# Shaping a nanobody against an archaeal UPF0033 domain

A lysine on one of the target's helices is this site's most distinctive residue, offering both a positive charge and a long hydrocarbon stem. The target is a UPF0033 domain-containing protein from an uncultured archaeon, and the binder is a nanobody. All structures and binding effects here are computed, not measured.

Target sequence: MDSSPSLRPDKVVDARGIPCPGPLLRLIDEFKNLAAGDIISVYSTDEGVKVDCRAWARKSGNEFLGDFEREGYYEVAVKKIAGEM

Starting nanobody: QVQLQQSGGGLVQAGGSLRLSCAASGRILSFLPAGWFRQAPGKEREFVGGINILGDSTTYADSVRGRFTISRDDAKATVYLQMNSLKPEDTAVYYCATGFLSGSRLRESEVAIWGQGTQVTVSS

Modelled complex:
């Protein structure tokens, strides 16, 4: 992370301190408000967010951009491809 | 608010089969990990099994492995527990749940949402 460029998300959802599946549920709720091409990041302290968001992105037809370890939390990013969720 | 609705259950003779179903309002259950717990009279609630979001990984308690199968039907947004070769000790109230049940997460304290429960009674 520290040696890589930062993501430039269009929306950030801060779900730190919330246990799974809470971070995923917040992502889904906000995702419906995004436009195609928008990037959303979720901050979480529960490492399960990495597995859940990757699976959700795949299942929902959206692009999982990655998971990134930050100082004391995880950032997970998903790009909205098309359609309504 | 996500709400889990269960169906199935009832009385069956030992060796028989039953299928339990669990659905949420809307289609949200298709996008959540899910699982099943059960509670026999006078006992603590115990994990039965779980299925991940993609439906390609399942986990089972040793007592049911090989006899019970968890599956999901994304078109119906429904999760199933197929119970075969039933034994009297399988008698319990069965609960569907969602939370930290994706694959390797098997703790009751991490369940976020519970179904209402359904009775399964296996006679000898």
């Amino acid at each position: 992370m520290d040696s890589s460029p930062s993501l430039r998300p269009d929306k950030v959802v801060d779900a730190r301190g919330i246990p799974c599946p809470g971070p995923l549920l917040r992502l889904i709720d906000e995702f419906k408000n995004l436009a195609a091409g928008d990037i959303i990041s979720v901050y979480s302290t529960d490492e399960g967010v990495k597995v859940d968001c990757r699976a959700w992105a795949r299942k929902s037809g959206n692009e999982f951009l990655g998971d990134f370890e930050r100082e004391g939390y995880y950032e997970v990013a998903v790009k909205k491809i098309a359609g309504e969720m | 608010q996500v709400q889990l609705q269960q169906s199935g259950g009832g009385l069956v003779q030992a060796g028989g089969s039953l299928r339990l179903s669990c659905a949420a309002s809307g289609r949200i259950l298709s996008f959540l990990p899910a699982g099943w717990f059960r509670q026999a009279p006078g006992k603590e609630r115990e994990f039965v099994g779980g299925i991940n979001i993609l439906g390609d990984s399942t986990t089972y308690a040793d007592s049911v492995r090989g006899r019970f199968t968890i599956s999901r039907d994304d078109a119906k947004a429904t999760v199933y527990l197929q119970m075969n070769s039933l034994k009297p000790e399988d008698t319990a109230v069965y609960y569907c749940a969602t939370g930290f049940l994706s694959g390797s997460r098997l703790r009751e304290s991490e369940v976020a949402i519970w179904g209402q429960g359904t009775q399964v009674t296996v006679s000898s």

Numbering runs sequentially along each chain, without an antibody scheme. The lysine is the target's Lys59, which initially hydrogen-bonds with the binder's CDR1 and CDR2 loops and forms a salt bridge with framework Asp74. The site also includes a hydrophobic helical surface (Leu25, Ile28, Trp56) and loop residues Pro19, Cys20, Pro21 and Asp46.

Each round changes the incumbent, the best binder so far, and is judged against it.

## Round 1: R105F

Incorporating R105F is predicted to reduce affinity. Arg105 in CDR3 has no lasting contact with the target, and the variant cannot be placed reliably, so contacts do not explain the loss.

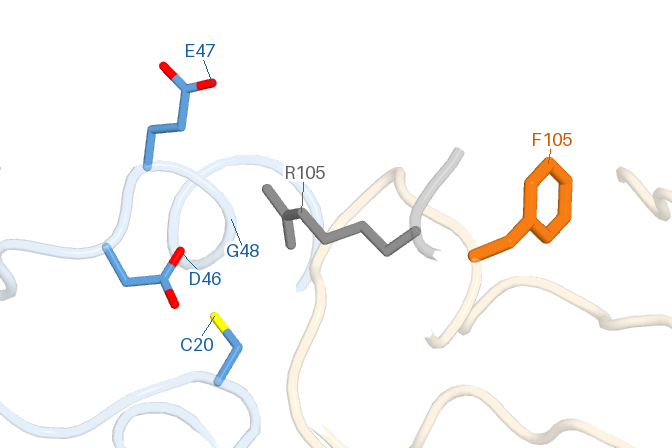
R105F is laid onto the earlier pose near target Cys20 and Asp46, with the old side chain gray, the new one orange and target residues blue. In every panel, a dashed line is a polar contact in that particular model; only those that persist from model to model count as bonds in the text.

## Round 2: G99F, F100E, S102N

Variant G99F/F100E/S102N behaves as a compromised binder in the model, with an uncertain pose. In the incumbent's CDR3, Gly99 grazes target Cys20 and Pro21, Phe100 rests against Cys20, and Ser102 holds no contact. Crowding at 99, or a new negative charge near target Asp46, could be responsible.

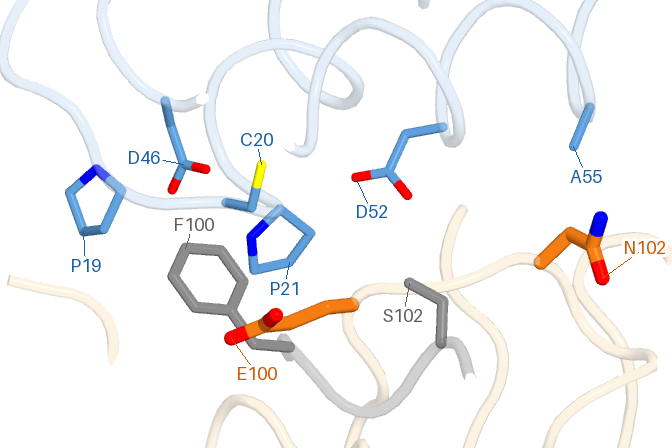
F100E and S102N are shown with target Cys20, Pro21 and Asp46.

## Round 3: S30T, F100N, R105V

Following S30T, F100N and R105V, predicted affinity increases. Thr30 in CDR1 keeps the backbone hydrogen bond to target Lys59 and now also leans against it. Asn100 retains contact with target Cys20 and adds a hydrogen bond to Asp46, which phenylalanine's ring cannot supply. Position 105 stays unengaged, and the binder's Phe31 loses target Met85. No change can be credited alone, but all three enter the incumbent.

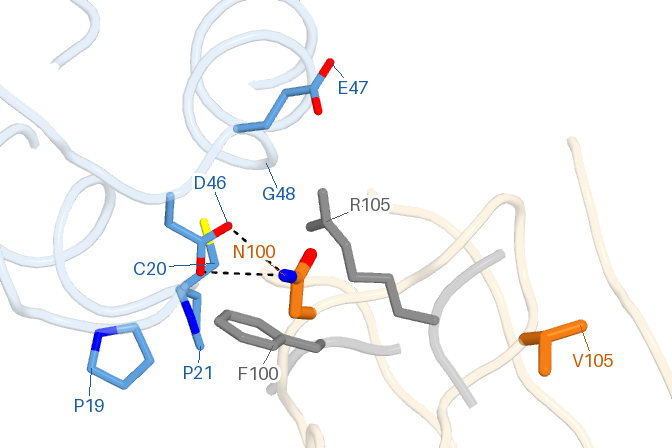
F100N and R105V appear beside target Cys20 and Asp46.

## Round 4: F31L, G99D, I113P

All told, the F31L/G99D/I113P variant is expected to bind more weakly. Phe31 in CDR1 spans target Ile28, Trp56, Lys59 and Ser60, whereas the smaller leucine reaches only Lys59 and Ser60. Asp99 merely brushes target Pro21, and Pro113 loses a faint touch on Leu25. The pose shifts: the binder's Ile53 gains Trp56, but its Val2 and Ile28 leave Leu25, and its Leu32 leaves Pro21. Lost hydrophobic coverage is a plausible cause.

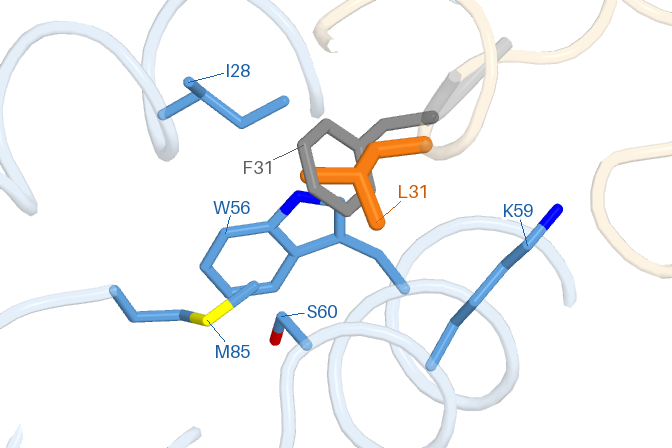
F31L faces target Ile28, Trp56, Lys59 and Ser60.

## Round 5: F31H, L32F, G99D

Swapping in F31H, L32F and G99D leaves a much weaker predicted binder, with no dependable pose. Histidine is more polar than Phe31, while phenylalanine may overfill the space where Leu32 meets target Pro21 and Leu25. Asp99 also puts a charge beside a nonpolar surface.

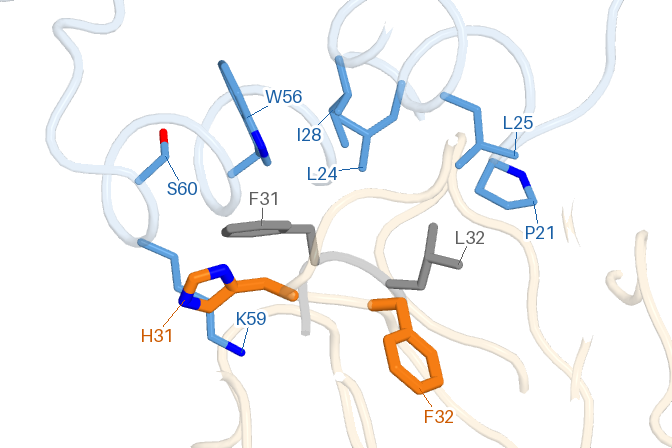
F31H and L32F are overlaid on the earlier pose near target Pro21, Leu25 and Trp56.

## Round 6: I28W, T30S, F31Y

With I28W, T30S and F31Y, the modelled binder grips far worse, and its placement is unclear. The binder's Ile28 lies against the target's Leu25 and Ile28, where tryptophan may be too bulky. Position 30 also loses a methyl group, and 31 gains a hydroxyl.

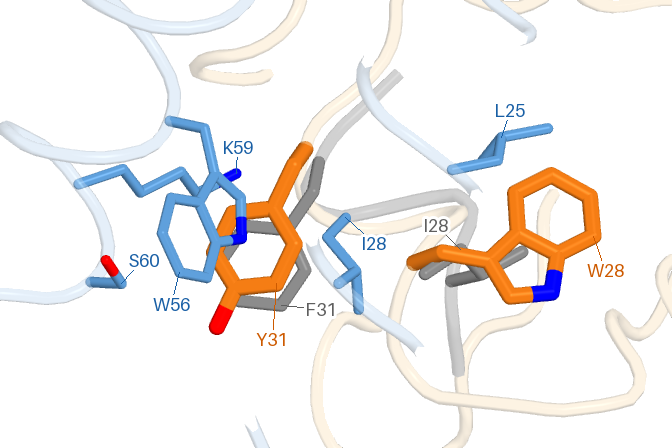
F31Y and I28W are drawn with target Leu25, Ile28 and Trp56.

## Round 7: T30L, A112L, I113M

Incorporating T30L, A112L and I113M sharply reduces predicted affinity. Thr30 bonds to target Lys59, while in CDR3 Ala112 skims target Cys20 and Pro21 and Ile113 skims Leu25. Longer nonpolar side chains might fill such gaps, but no convincing complex emerges to show what they do.

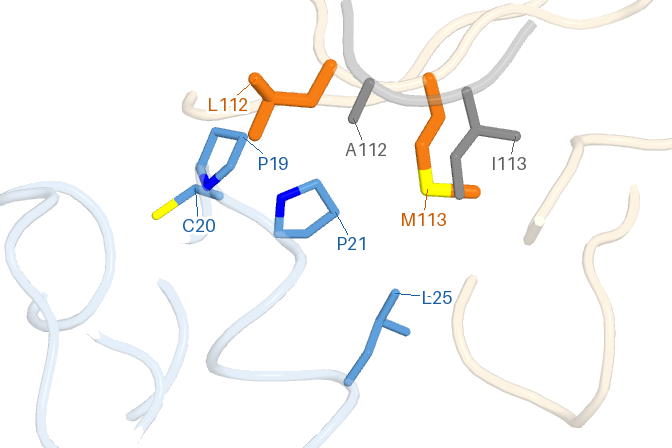
A112L and I113M sit near target Cys20, Pro21 and Leu25.

## Round 8: F31L, L32T, G99L

Variant F31L/L32T/G99L is modelled as a severely compromised binder without a settled pose. Shrinking Phe31 and Leu32 probably uncovers target Trp56 and Leu25, and leucine may not fit where Gly99 approaches target Pro21.

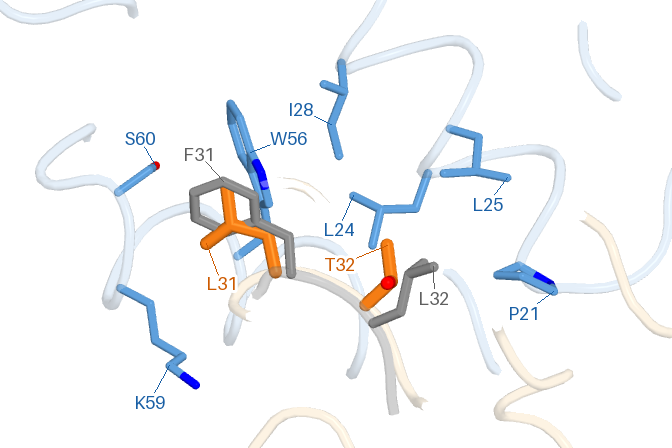
F31L and L32T are shown against target Pro21, Leu25 and Trp56.

## Round 9: F31W, E110S, A112N

Following F31W, E110S and A112N, computed affinity rises. Trp31 meets the same target residues as Phe31, presumably covering them more fully with its larger ring system. Asn112 replaces alanine's glancing touch with packing against target Pro19 and a hydrogen bond to the Cys20 backbone. Position 110 holds no contact either way. Their separate contributions are unknown, and all three are carried forward.

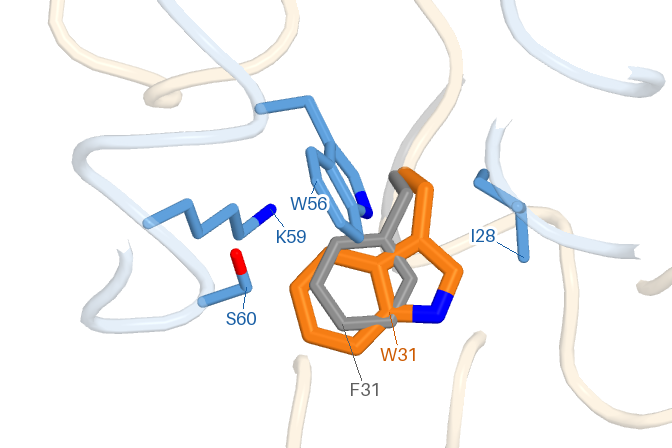
F31W lies beside target Ile28, Trp56, Lys59 and Ser60.

## Round 10: L32N, I53L, G99Y

Overall, the L32N/I53L/G99Y variant is predicted to bind far more weakly, and cannot be positioned with confidence. Asparagine is an unlikely partner for nonpolar target Pro21 and Leu25. Ile53 in CDR2 contacts target Asp52 and Ala55 and bonds to Lys59 through the backbone, an arrangement that different branching could disturb. Tyr99 adds considerable bulk.

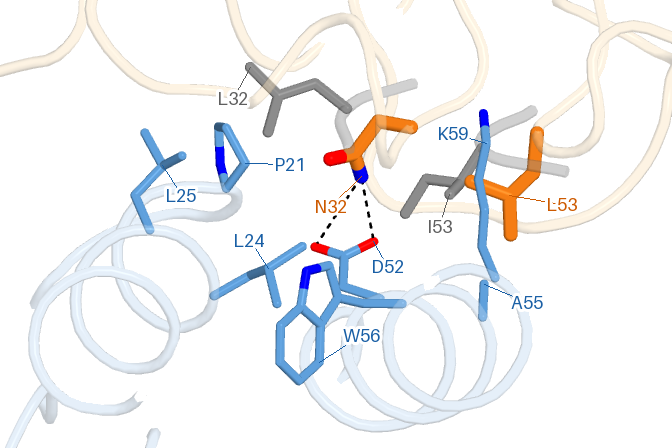
I53L and L32N appear with target Pro21, Leu25, Asp52 and Ala55.

## Round 11: T30K, L32F, L54N

Swapping in T30K, L32F and L54N is expected to leave a much weaker binder. Leu54 in CDR2 rests on target Arg58 and Lys59, probably along their hydrocarbon stems, which would suit asparagine less well. Lys30 adds charge near Lys59, and Phe32 may crowd target Leu25. Without a reliable pose, these remain guesses.

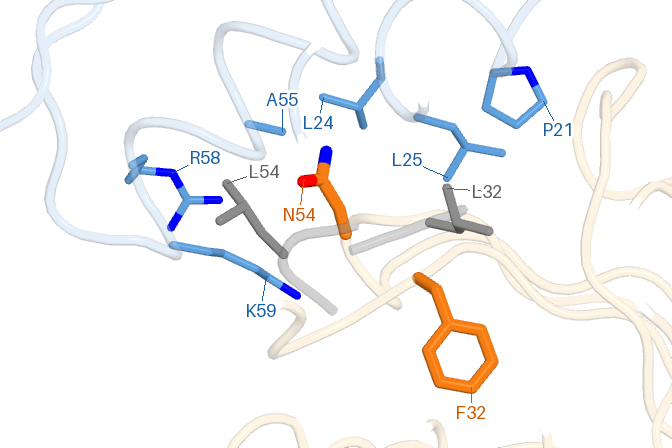
L32F and L54N are drawn near target Leu25, Arg58 and Lys59.

## Round 12: T30Q, T98V, N100R

With T30Q, T98V and N100R, predicted grip is far worse and the pose is unresolved. Gln30 lengthens the side chain by target Lys59, and Val98 removes a hydroxyl beside target Pro21. Arginine could in principle pair with target Asp46, but may be too long to replace Asn100.

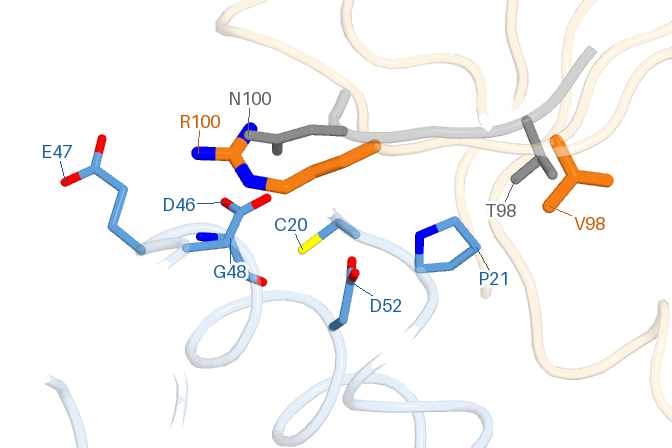
N100R and T98V are shown with target Cys20, Pro21 and Asp46.

## Round 13: I28R, L32N, I53L

Incorporating I28R, L32N and I53L greatly reduces predicted affinity, leaving no trustworthy pose. Both CDR1 changes remove hydrophobic partners of target Leu25. L32N and I53L also occur together in round 10, so their effects remain entangled.

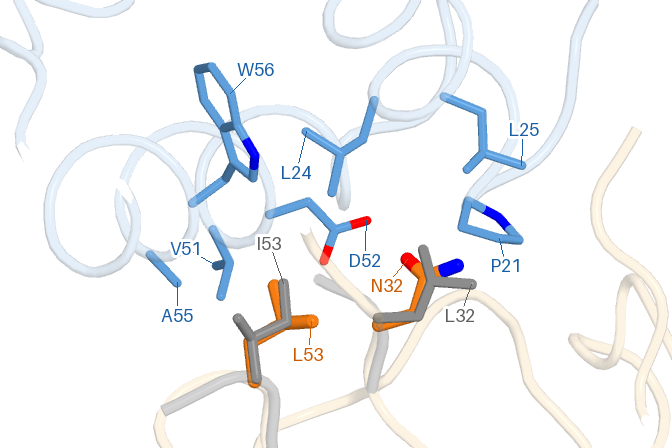
I53L and L32N are superimposed on the earlier pose near target Leu25, Asp52 and Ala55.

## Round 14: T98H

Variant T98H behaves as a badly compromised binder in the prediction. Thr98 in CDR3 sits against target Pro21, and this change alone makes the pose uncertain. A histidine ring probably needs more room than the position offers.

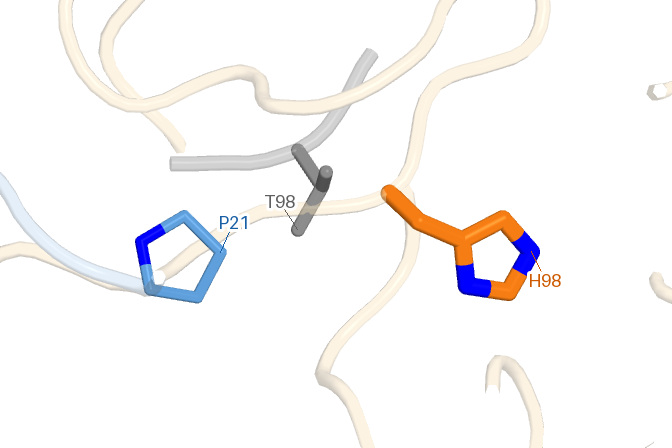
T98H is shown beside target Pro21.

## Round 15: L54Y, G99A, N100Y

Following L54Y, G99A and N100Y, predicted affinity falls steeply, and no clear pose remains. Each side chain grows: at 54 against target Arg58 and Lys59, at 99 beside Pro21, and at 100, which loses the amide bonded to Asp46. Crowding is possible at any of them.

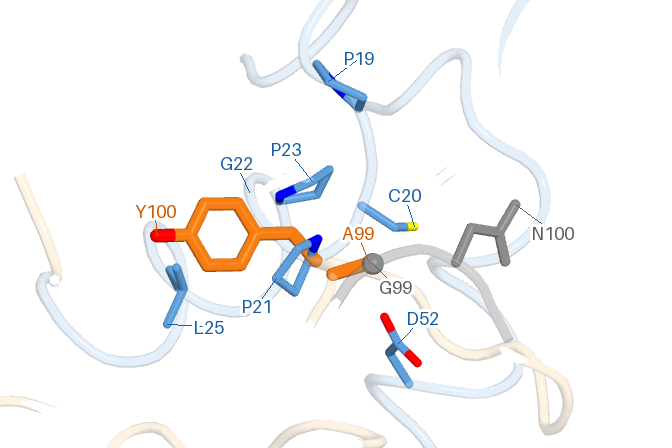
N100Y and G99A are laid over the earlier pose near target Cys20 and Pro21.

## Round 16: T30R

All told, the T30R variant is predicted to bind more strongly. Arg30 keeps the backbone hydrogen bond to target Lys59 and gains no new partner, so contacts do not explain the improvement. It does caution against blaming positive charge at 30 for round 11. T30R joins the incumbent.

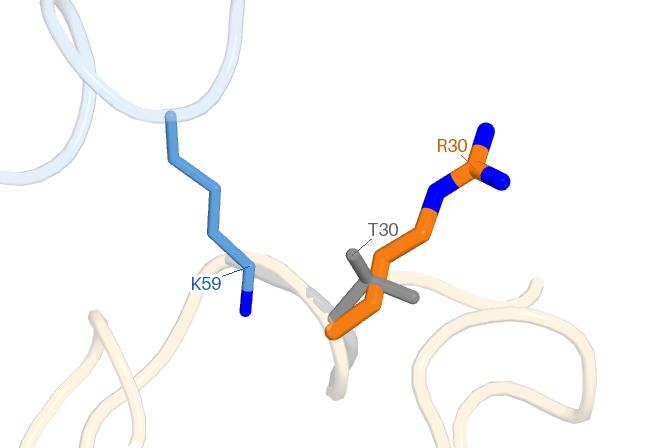
T30R appears next to target Lys59.

## Round 17: I28F, L54V, G99M

Swapping in I28F, L54V and G99M leaves a far weaker modelled binder of doubtful placement. Phenylalanine may crowd target Leu25 and Ile28, valine may fall short of Arg58 and Lys59, and methionine adds bulk near Pro21. Hydrophobicity alone seems insufficient.

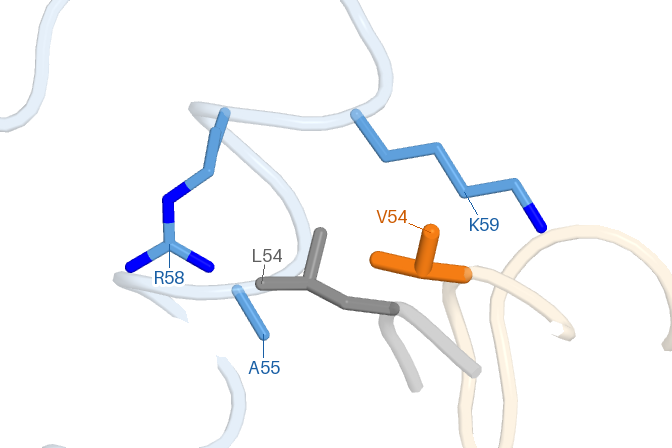
L54V is drawn with target Ala55, Arg58 and Lys59.

## Round 18: I28V, W31Y, S102D

With I28V, W31Y and S102D, the binder is expected to grip worse. Val28 keeps target Leu25 but loses target Ile28, and Tyr31 keeps target Ile28, Trp56 and Lys59 but loses Ser60. Position 102 remains unengaged. The smaller CDR1 side chains apparently cover too little surface.

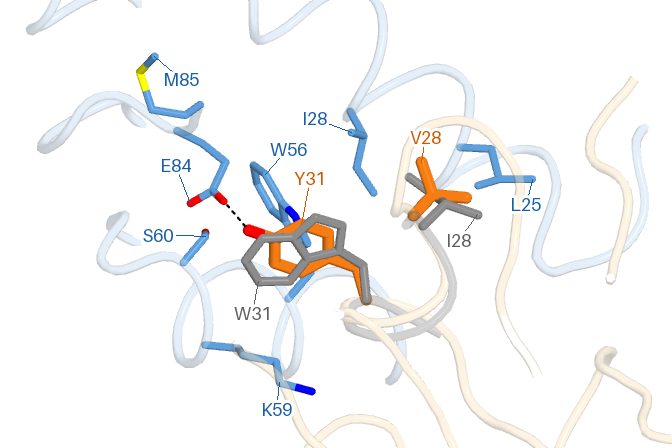
W31Y and I28V face target Leu25, Ile28, Trp56 and Ser60.

## Round 19: W31F, N100F, N112K

Incorporating W31F, N100F and N112K is predicted to cut affinity sharply. The ring at 31 shrinks, and both asparagines that hydrogen-bond to the target, at Asp46 and the Cys20 backbone, disappear. Those losses may account for the result, though the pose is too uncertain to tell.

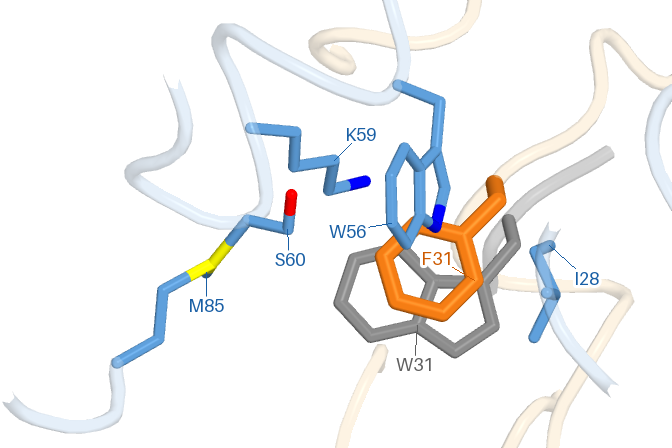
W31F is shown with target Ile28, Trp56, Lys59 and Ser60.

## The resulting design

The best design comes from round 16 and carries S30R, F31W, F100N, R105V, E110S and A112N. It is predicted to bind far better than the starting nanobody, with moderate confidence in the interface.

Final nanobody: QVQLQQSGGGLVQAGGSLRLSCAASGRILRWLPAGWFRQAPGKEREFVGGINILGDSTTYADSVRGRFTISRDDAKATVYLQMNSLKPEDTAVYYCATGNLSGSVLRESSVNIWGQGTQVTVSS

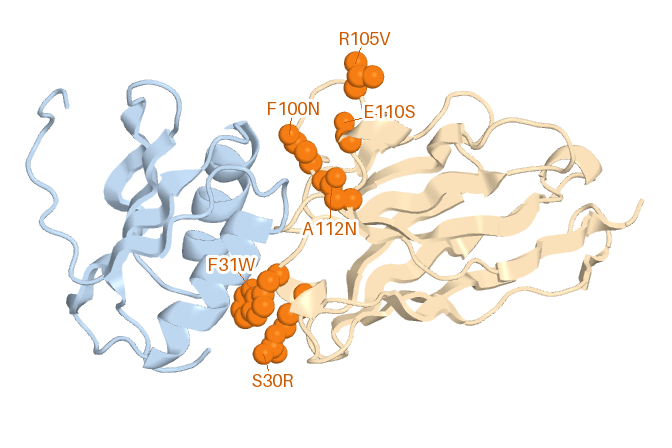
The final complex shows the target in pale blue and the binder in pale orange, with side chains that differ from the start as orange spheres.

## What this target wants

On the target's helices, the predictions favor well-fitted hydrophobic coverage: tryptophan at binder position 31 over Ile28, Trp56, Lys59 and Ser60, with the binder's Val2, Ile28 and Leu32 against Leu25. Around target Lys59, they favor keeping Ile53, Leu54 and the Asp74 salt bridge, and choosing arginine at 30, although its contact runs through the backbone.

At the target's loops, they favor compact side chains: Thr98 and Ile113 against Pro21, and asparagines at 100 and 112 to hydrogen-bond with Asp46 and the Cys20 backbone.

They disfavor histidine at 98, smaller residues at 31, polar or aromatic replacements at 28 and 32, and bulk at 100. Every variant replacing Gly99 also fares worse, even with alanine. Only T98H and R105F among the losses are tested alone, so the other cautions are inferences from combined changes.